Interviewer: The target is a bacterial cytochrome c, an electron-carrying heme protein, perhaps shown here as a single domain. Its sequence is: MKKVERGRYLVRIAGCNDCHTPGYLLGEGKVPEHLWLTGDKFGWRGPWGTTYASNLRLFVNAMTEDQWVAAARLLKARPPMPWFGLNSMHEEDLRALHQFIRHLGPAGEAAPAYVPPDQEPKPPYALFPSPPKEERK
The starting binder, a 74-residue minibinder, is: SYEREMKRYQAIAEMVARRIREEQRDKLGEDFRILMVFPWEGYLYLVLSNGYLVMYDLKKDEYYLNGKSFPKQQ

Here is the predicted structure of the unmutated complex.
Amino acid sequence: MKKVERGRYLVRIAGCNDCHTPGYLLGEGKVPEHLWLTGDKFGWRGPWGTTYASNLRLFVNAMTEDQWVAAARLLKARPPMPWFGLNSMHEEDLRALHQFIRHLGPAGEAAPAYVPPDQEPKPPYALFPSPPKEERK
Amino acid sequence: SYEREMKRYQAIAEMVARRIREEQRDKLGEDFRILMVFPWEGYLYLVLSNGYLVMYDLKKDEYYLNGKSFPKQQ
């Protein structure tokens, strides 16, 4: 199996499209491949602040394979990004992801920047419940 | 390990969803599925297919929906 085909498979099963591809989750995965992984302006707001799925077409294509592997190993992120899954991925699979995303090429524009919890982000966003200020006994 | 911990979170999320179907039937109905599950600082967060967002307190065994907590029924 070519590494590009392996990377395509990993993108599907690892859930990268769920957040990094606009309309993927609500469209039941029916998004043309040339529109994959461009990031999203939809915010995920909770006690951690507001996060946005980055444009992987720009982020990953700005790196060499070696740089991407190192970045994936050291990535820390806020919810909902499952960064520790990326930290645990086999090196050859990380390289396959890079090759697939390189195959897709750069596209789109950068996602919005993280917004701290004490600031209100620009809509649209999902707002998760927060813990009560007063912790009950 | 990461894989074992995520399997545990997934099982907990299914339990929470079942509890919501039983306890919030009039408001949410029963025809929804979990779209996303992720942990953060002692809580487990769920995104439901019906648009509802849930925070579950792993320690207290209670979930939050619309700013209210729902402790486990006796």
């Amino acid at each position: 199996m070519k590494k590009v085909e392996r990377g395509r498979y990993l993108v599907r099963i690892a859930g990268c499209n769920d957040c990094h591809t606009p309309g993927y989750l609500l469209g039941e995965g029916k998004v043309p491949e040339h529109l994959w992984l461009t990031g999203d302006k939809f915010g995920w707001r909770g006690p951690w602040g507001t996060t946005y799925a980055s444009n992987l077409r720009l982020f990953v294509n700005a790196m060499t394979e070696d740089q991407w592997v190192a970045a994936a190993r050291l990535l820390k992120a806020r919810p909902p990004m499952p960064w520790f899954g990326l930290n645990s991925m086999h090196e050859e699979d990380l390289r396959a992801l890079h090759q697939f995303i390189r195959h897709l090429g750069p596209a789109g524009e950068a996602a919005p920047a993280y917004v701290p919890p004490d600031q209100e982000p620009k809509p649209p966003y999902a707002l998760f419940p927060s813990p009560p200020k007063e912790e009950r006994k | 390990s990461y894989e074992r911990e995520m399997k545990r979170y997934q099982a907990i999320a299914e339990m929470v969803a079942r509890r919501i179907r039983e306890e919030q039937r009039d408001k949410l109905g029963e025809d929804f599925r979990i779209l996303m599950v992720f942990p953060w600082e002692g809580y487990l967060y769920l995104v439901l297919s019906n648009g509802y967002l849930v925070m579950y307190d792993l320690k207290k065994d209670e979930y939050y929906l619309n700013g209210k907590s729902f402790p486990k029924q006796q």
What does the site look like?

Designer: Greasy and rich in proline. Target residues Trp44, Trp48, Pro79, Pro80, Phe84 and Phe128 line much of it, followed by the run Pro129 to Pro132, with acidic Glu135 near the edge. The binder lays a helix and a set of strands across it. No laboratory measurements inform this discussion: structures and binding outcomes alike are computed.

Interviewer: Round one combines F38M, L46A, L53K and K60E. Is this variant a stronger binder than the baseline?

Designer: No, much weaker by prediction, so the baseline stays. On strand 1, Phe38 touches target Trp48, Pro79, Pro80 and Phe128; on strand 3, Leu53 covers Ala126 to Phe128. Leu46 has only slight contact with Phe128, and Lys60, in a loop, pairs with Glu135. The model finds no reliable placement for the variant. Putting a charged lysine among greasy residues may contribute, but the four changes can't be separated.

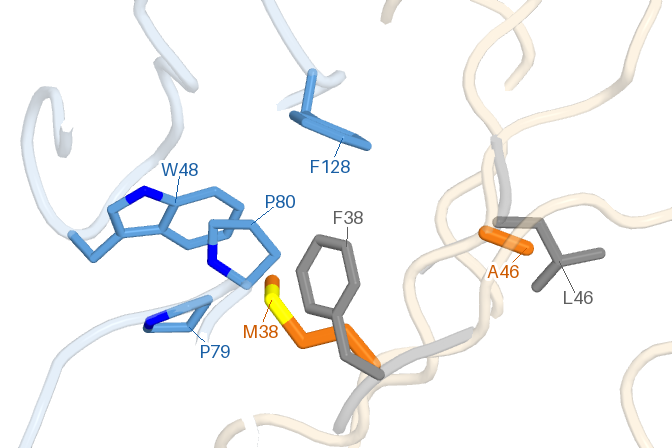
F38M and L46A laid onto the earlier pose, near target Trp48, Pro79, Pro80 and Phe128; old side chains are gray, new ones orange and target residues blue. Throughout, dashed lines are the polar contacts of just the one model drawn; the description keeps to bonds found in a majority of the models.

Interviewer: Round two is a single change, M55R. Is it predicted to be the better binder here?

Designer: No, predicted far worse; the baseline is unchanged. Met55, on strand 3, rests against target Pro129, Ser130 and Pro131. With arginine there, the predicted complex loses its definition. A likely reason is that a charged side chain replaces a greasy one beside prolines.

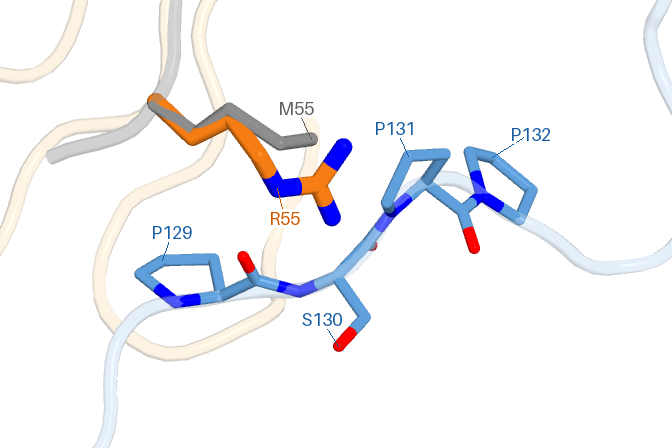
M55R laid onto the earlier pose, with target Pro129, Ser130, Pro131 and Pro132.

Interviewer: Round three is Y43I, on strand 2. Does it raise predicted binding?

Designer: It doesn't; it lowers it, and the baseline stands. Tyr43 sits against target Pro131, while Ile43 keeps no lasting contact. Nearby, Val47 reaches Trp44, Tyr64 reaches Pro131 and Asn66 hydrogen-bonds to the backbone of Leu127, yet these gains don't make up the difference. Losing the aromatic ring that meets the proline is a plausible cause.

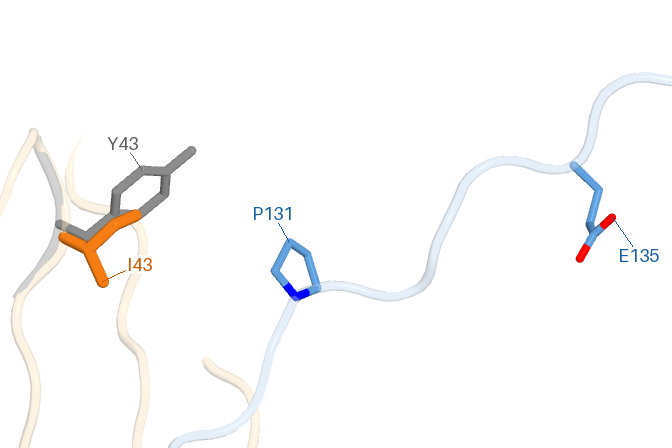
Y43I, with target Pro131 and Glu135.

Interviewer: Round four is L53M, on strand 3. What is its expected effect on complex formation?

Designer: Predicted to leave it essentially unaffected, so the change isn't carried forward. Met53 covers the same target residues as Leu53: Ala126, Leu127 and Phe128. Met36 also gains Leu25, and Asn66 gains Pro129. Swapping one greasy side chain for another of similar size probably preserves what matters here.

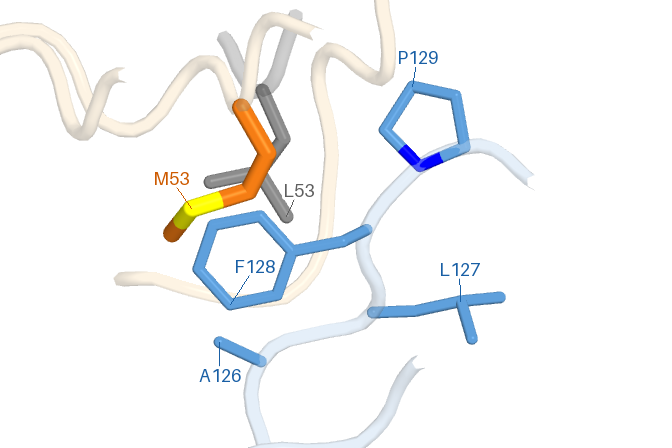
L53M, with target Ala126, Leu127, Phe128 and Pro129.

Interviewer: Round five pairs L35M with F38E, both on strand 1. Does the variant bind more or less avidly than the baseline?

Designer: Far less avidly, by prediction, and the baseline stays. Leu35 touches target Leu25, and Phe38 sits among Trp48, Pro79, Pro80 and Phe128. Neither replacement has a dependable position in the model. Glutamate's negative charge suits that greasy pocket poorly, which makes it the likelier problem, though L35M was never tested alone.

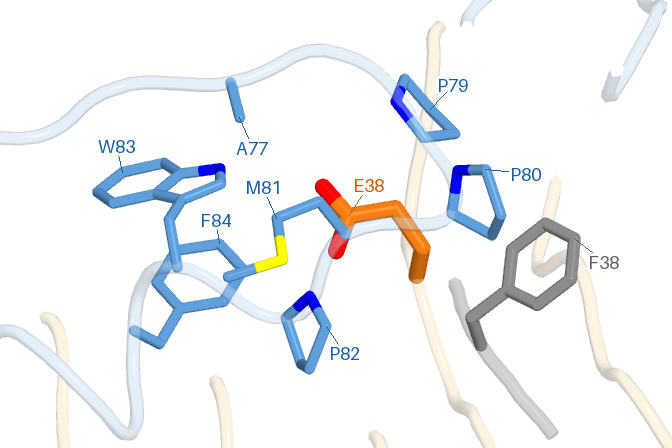
F38E, with target Ala77, Pro79, Pro80, Met81, Pro82, Trp83 and Phe84.

Interviewer: Round six changes four strand residues: Y43L, Y45W, V47D and L53Q. Is that a stronger binder?

Designer: No, it's predicted to be much weaker, so nothing is kept. In the baseline, Tyr43 meets target Pro131, Tyr45 meets Pro47, Trp48 and Phe128, Val47 meets Phe128, and Leu53 covers Ala126 to Phe128. No trustworthy complex remains. Aspartate and glutamine both bring polarity to a greasy surface, a reasonable suspicion, but blame can't be divided among the four.

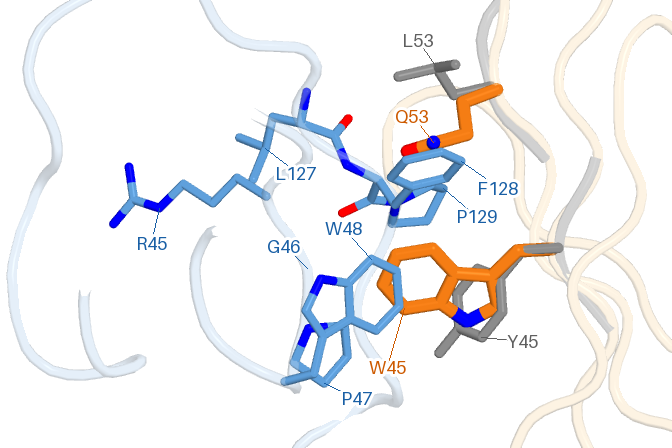
Y45W and L53Q laid onto the earlier pose, with target Arg45, Gly46, Pro47, Trp48, Leu127, Phe128 and Pro129.

Interviewer: Round seven has Y2N on the helix, F38L and W40F on strand 1, and M55Y on strand 3. Is it predicted to be better?

Designer: No, predicted far worse, and the baseline holds. Tyr2 touches target Phe84 and Gly85; Phe38 and Trp40 share Trp48 and Pro79; Met55 lies along Pro129 to Pro131. The model can't settle on a pose for the variant. Three of the replacements are smaller than the originals, so lost coverage may matter, but no single change can be blamed.

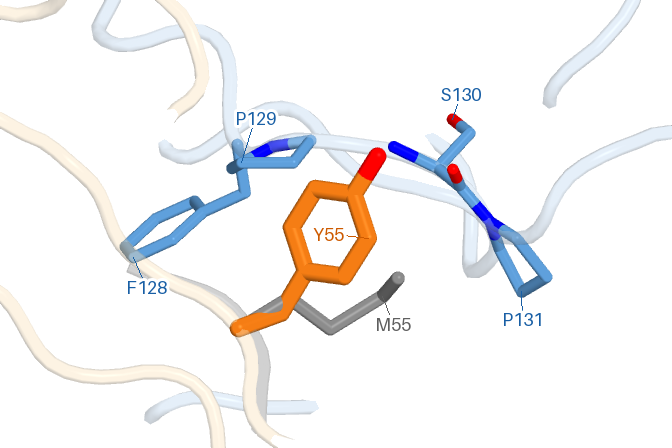
M55Y laid onto the earlier pose, with target Phe128, Pro129, Ser130 and Pro131.

Interviewer: Round eight isolates K60E, the loop change from round one. Does it raise predicted binding?

Designer: It doesn't; binding comes out about flat, and Lys60 stays. Lys60 forms a salt bridge with target Glu135, whereas Glu60 makes no lasting contact. Two negative charges would repel, yet the prediction hardly moves, so that salt bridge probably contributes little.

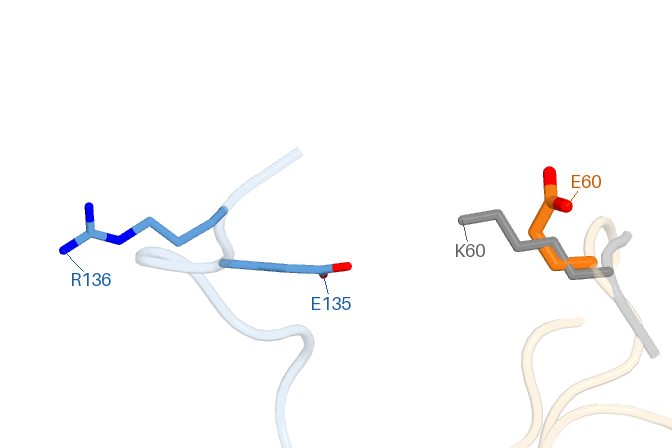
K60E, with target Glu135 and Arg136.

Interviewer: Round nine joins L35Q on strand 1 with Y45W on strand 2. How should complex formation respond?

Designer: It's predicted to be strongly disfavoured, so the baseline is kept. Leu35 covers target Leu25, and Tyr45 touches Pro47, Trp48 and Phe128. Neither new side chain is placed with confidence. Polar glutamine is a poor match for a leucine, and tryptophan is bulkier than tyrosine; either could be responsible.

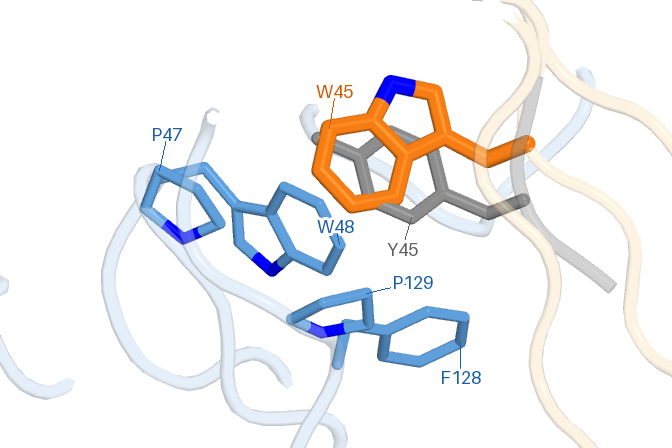
Y45W, with target Pro47, Trp48, Phe128 and Pro129.

Interviewer: Round ten brings D31N, V54A, M55R and P71L. Is this variant more or less avid than the baseline?

Designer: More avid, by prediction, and all four changes become part of the new baseline. Arg55 keeps Met55's contacts with target Pro129, Ser130 and Pro131, and adds hydrogen bonds to the backbone of Pro129 and Ser130. Leu71, in a loop, reaches Leu26, which Pro71 didn't. Residue 31 makes no lasting contact before or after, and residue 54 only a marginal one. Elsewhere, Tyr43 hydrogen-bonds to Glu135 and Phe70 meets Phe42, while Tyr64 loses its proline contacts and Asp57 comes unfavourably close to Glu135. M55R failed alone, so its benefit seems to depend on its companions; the contacts don't show why.

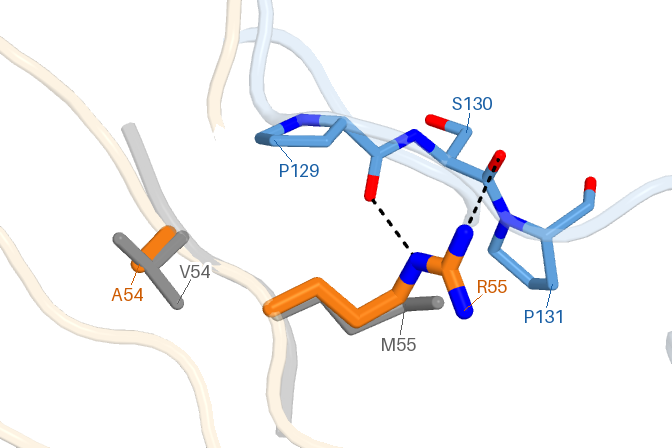
M55R and V54A, with target Pro129, Ser130 and Pro131.

Interviewer: Round eleven is Q74M, at the binder's last residue. Is it stronger than this new baseline?

Designer: Yes, predicted stronger, and Met74 is carried forward. Gln74 has no lasting contact, while Met74 rests on target Phe42. Neighbouring Gln73 also gains a hydrogen bond to the backbone of Tyr125. The likely reason is that a greasy side chain suits an aromatic partner better than a polar one.

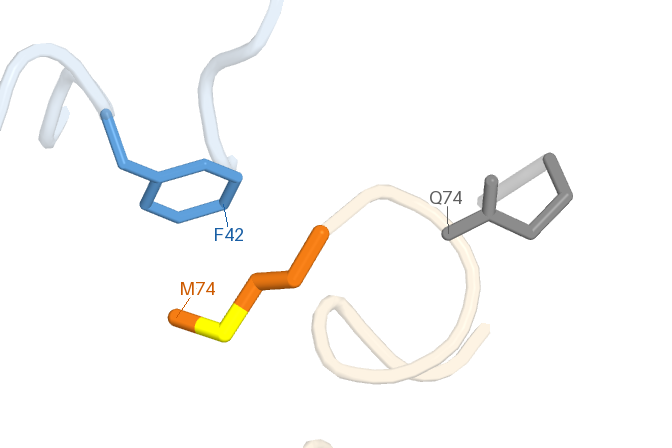
Q74M, with the old binder laid onto the new pose, and target Phe42.

Interviewer: Round twelve pairs L53E with R55Y, both on strand 3. Is it predicted to be the better binder?

Designer: No, predicted far worse; the baseline remains. Leu53 touches target Ala126 and Phe128, and Arg55 holds Pro129 to Pro131 with its backbone hydrogen bonds. The variant has no convincing pose. A charge at 53 and the loss of arginine at 55 are both plausible causes, and they can't be told apart.

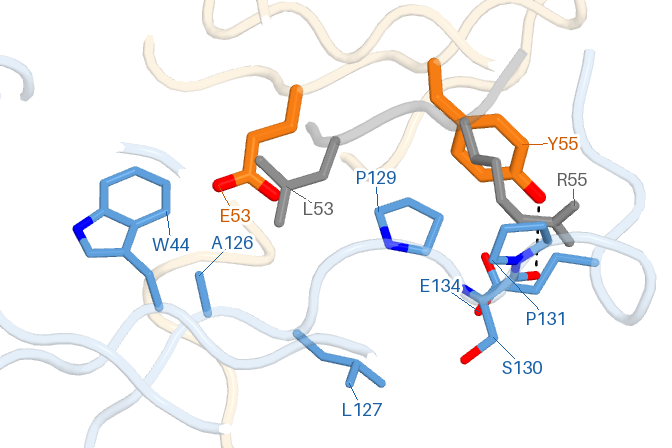
R55Y and L53E, with target Trp44, Ala126, Leu127, Pro129, Ser130, Pro131 and Glu134.

Interviewer: Round thirteen is M6A, on the helix. Does it raise predicted binding?

Designer: It doesn't; the result is about level, so Met6 stays. Met6 touched target Phe84 in the starting design, but in the current baseline neither Met6 nor Ala6 makes a lasting contact. That fits the flat result.

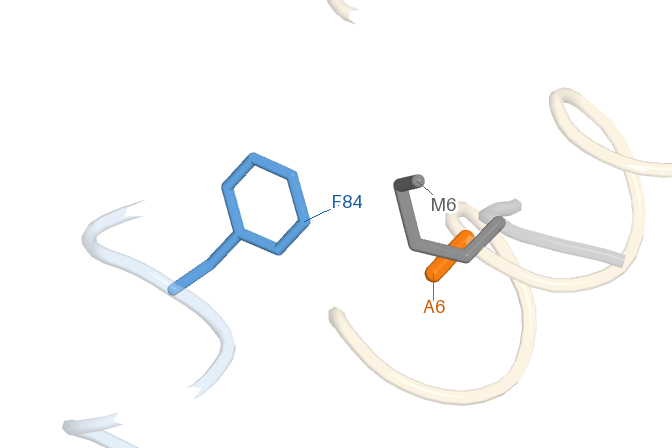
M6A, with target Phe84.

Interviewer: Round fourteen groups Y2T, V47M, L53Y and R55S. What does it do to complex formation?

Designer: It's predicted to disfavour it strongly, and none of the changes is kept. Thr2 retains target Phe84 but not Gly85, Met47 adds Trp44 to Phe128, and Tyr53 still meets Ala126 and Phe128. Ser55 keeps only Pro129, giving up Ser130 and Pro131. The links from Tyr43 and Lys60 to Glu135 vanish too. Serine's shorter reach may explain part of the loss, but the set doesn't isolate it.

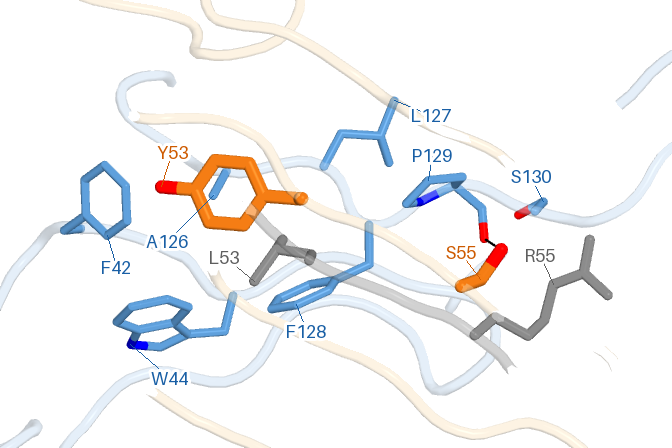
L53Y and R55S, with target Phe42, Trp44, Ala126, Leu127, Phe128, Pro129 and Ser130.

Interviewer: Round fifteen combines E41D, in a loop, with A54F, on strand 3. More avid than the baseline, or less?

Designer: About equally avid, by prediction, so the baseline doesn't move. Asp41 keeps Glu41's hydrogen bond to the backbone of target Lys137 and adds contact with its side chain. Phe54, like Ala54, has only marginal contact, and Arg55 loses its hydrogen bond to Ser130. The acidic group survives at 41, which may be why little changes.

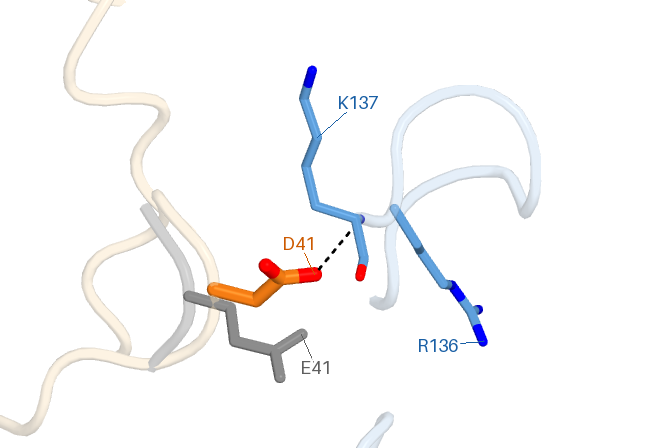
E41D, with target Arg136 and Lys137.

Interviewer: Round sixteen is N66F, a loop change. Is it a stronger binder?

Designer: No, much weaker by prediction; Asn66 stays. Asn66 only grazes target Leu127 and Pro129, and Phe66 sits more firmly on Pro129. But Tyr43 loses Glu135, Tyr45 loses Pro47 and Arg55 loses Pro129. The bulky ring probably disturbs better-placed neighbours.

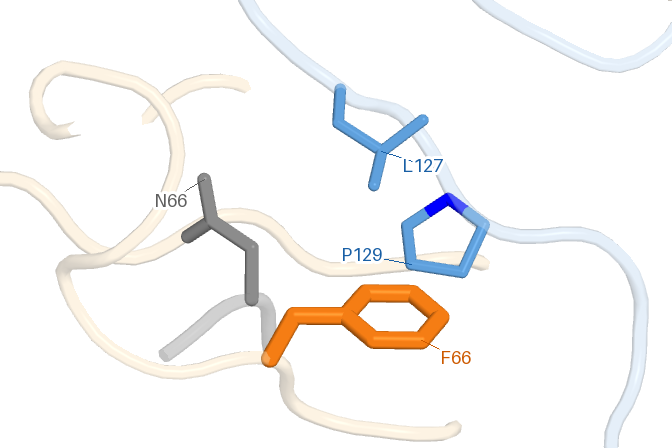
N66F, with target Leu127 and Pro129.

Interviewer: Round seventeen pairs M36V, on strand 1, with A54R, on strand 3. Is it predicted to be better?

Designer: No, predicted comparable, so neither change is adopted. Met36 touches target Cys19 and Pro80; the smaller Val36 touches Pro82 instead. Arg54 remains marginal. Tyr2 gains Trp83 and Met74 gains Trp44, while Leu53 and Phe70 both lose Ala126. Gains and losses may roughly cancel.

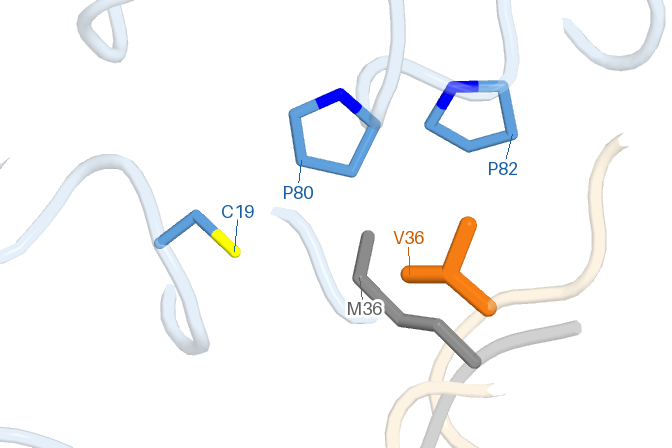
M36V, with target Cys19, Pro80 and Pro82.

Interviewer: Round eighteen brings back M6A, now with F38H. Does the pair raise predicted binding?

Designer: It does, and both changes enter the baseline. His38 hydrogen-bonds to the backbone of target Ala77 and Met81 and touches Arg78 through Met81 as well as Trp83, giving up Phe38's contacts with Trp48 and Phe128. Ala6 now meets Phe84, Tyr2 meets Asn87, Met36 meets Pro82 and Trp40 adds Arg78. Since M6A alone was flat, the gain probably rests on His38, which can hydrogen-bond where phenylalanine can't, or on the two together.

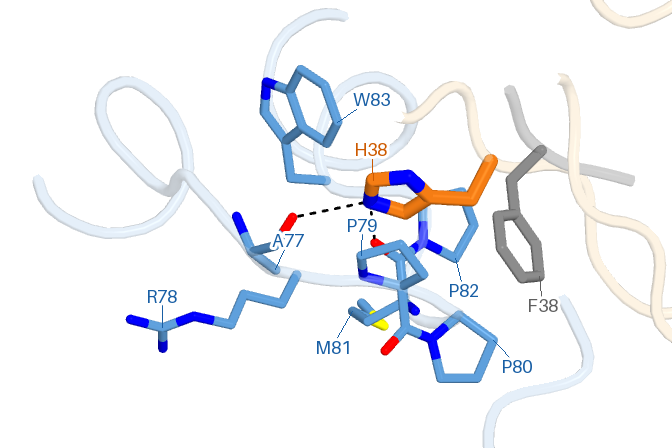
F38H, with target Ala77, Arg78, Pro79, Pro80, Met81, Pro82 and Trp83.

Interviewer: Round nineteen reverses the helix change with A6M and adds W40I on strand 1. How is complex formation affected?

Designer: It's predicted to be strongly disfavoured, so Ala6 and Trp40 stay. Ala6 touches target Phe84, and Trp40 spans Trp48, Arg78 and Pro79. The model gives neither replacement a secure position. Isoleucine lacks tryptophan's broad aromatic surface, so W40I is the likelier culprit, though A6M isn't ruled out.

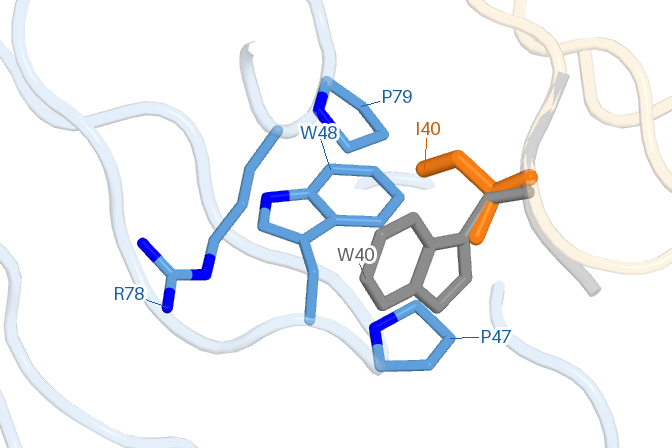
W40I laid onto the earlier pose, with target Pro47, Trp48, Arg78 and Pro79.

Interviewer: So which design ends up on top?

Designer: The round eighteen design, predicted to bind far better than the start. It carries M6A, D31N, F38H, V54A, M55R, P71L and Q74M. Its sequence is: SYEREAKRYQAIAEMVARRIREEQRDKLGENFRILMVHPWEGYLYLVLSNGYLARYDLKKDEYYLNGKSFLKQM

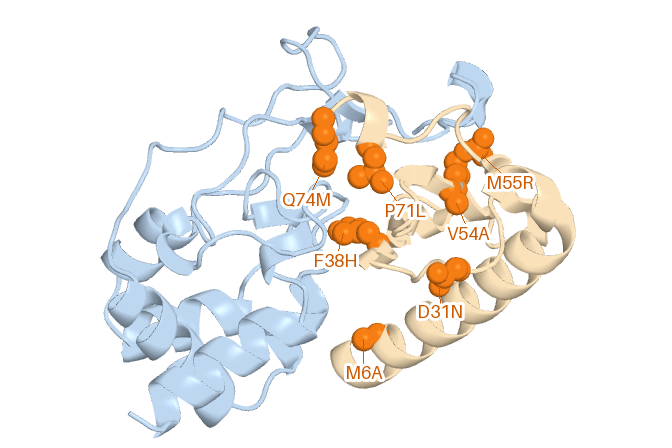
The whole final complex, with the target pale blue, the binder pale orange and the side chains that differ from the start as orange spheres.

Interviewer: What does this target want from a binder?

Designer: The predictions favour broad greasy and aromatic cover, with hydrogen bonds at a few chosen points. Position 53 wants a greasy side chain: leucine and methionine score alike, while every set with a charged or polar residue there fails. Tyrosine at 43 beats isoleucine in a clean test. Tryptophan at 40 and tyrosine at 45 look worth keeping, though their replacements were only tried in company.

Position 38 favours histidine, which can bond to the target's backbone; glutamate, methionine and leucine all sat in failing sets. Arginine at 55 works in the improved design but not alone in the original, so its context matters. At the tail, methionine at 74 helps by itself, and leucine at 71 adds greasy contact, with its own share unproven.

Avoid bulk at 66, where phenylalanine alone does serious predicted harm. Don't count on the salt bridge from Lys60 to Glu135 either, since losing it barely registers. Positions 6, 36 and 54 look tolerant in the changes tried, and 41 accepts either acid. Whether any of these designs really binds remains unknown.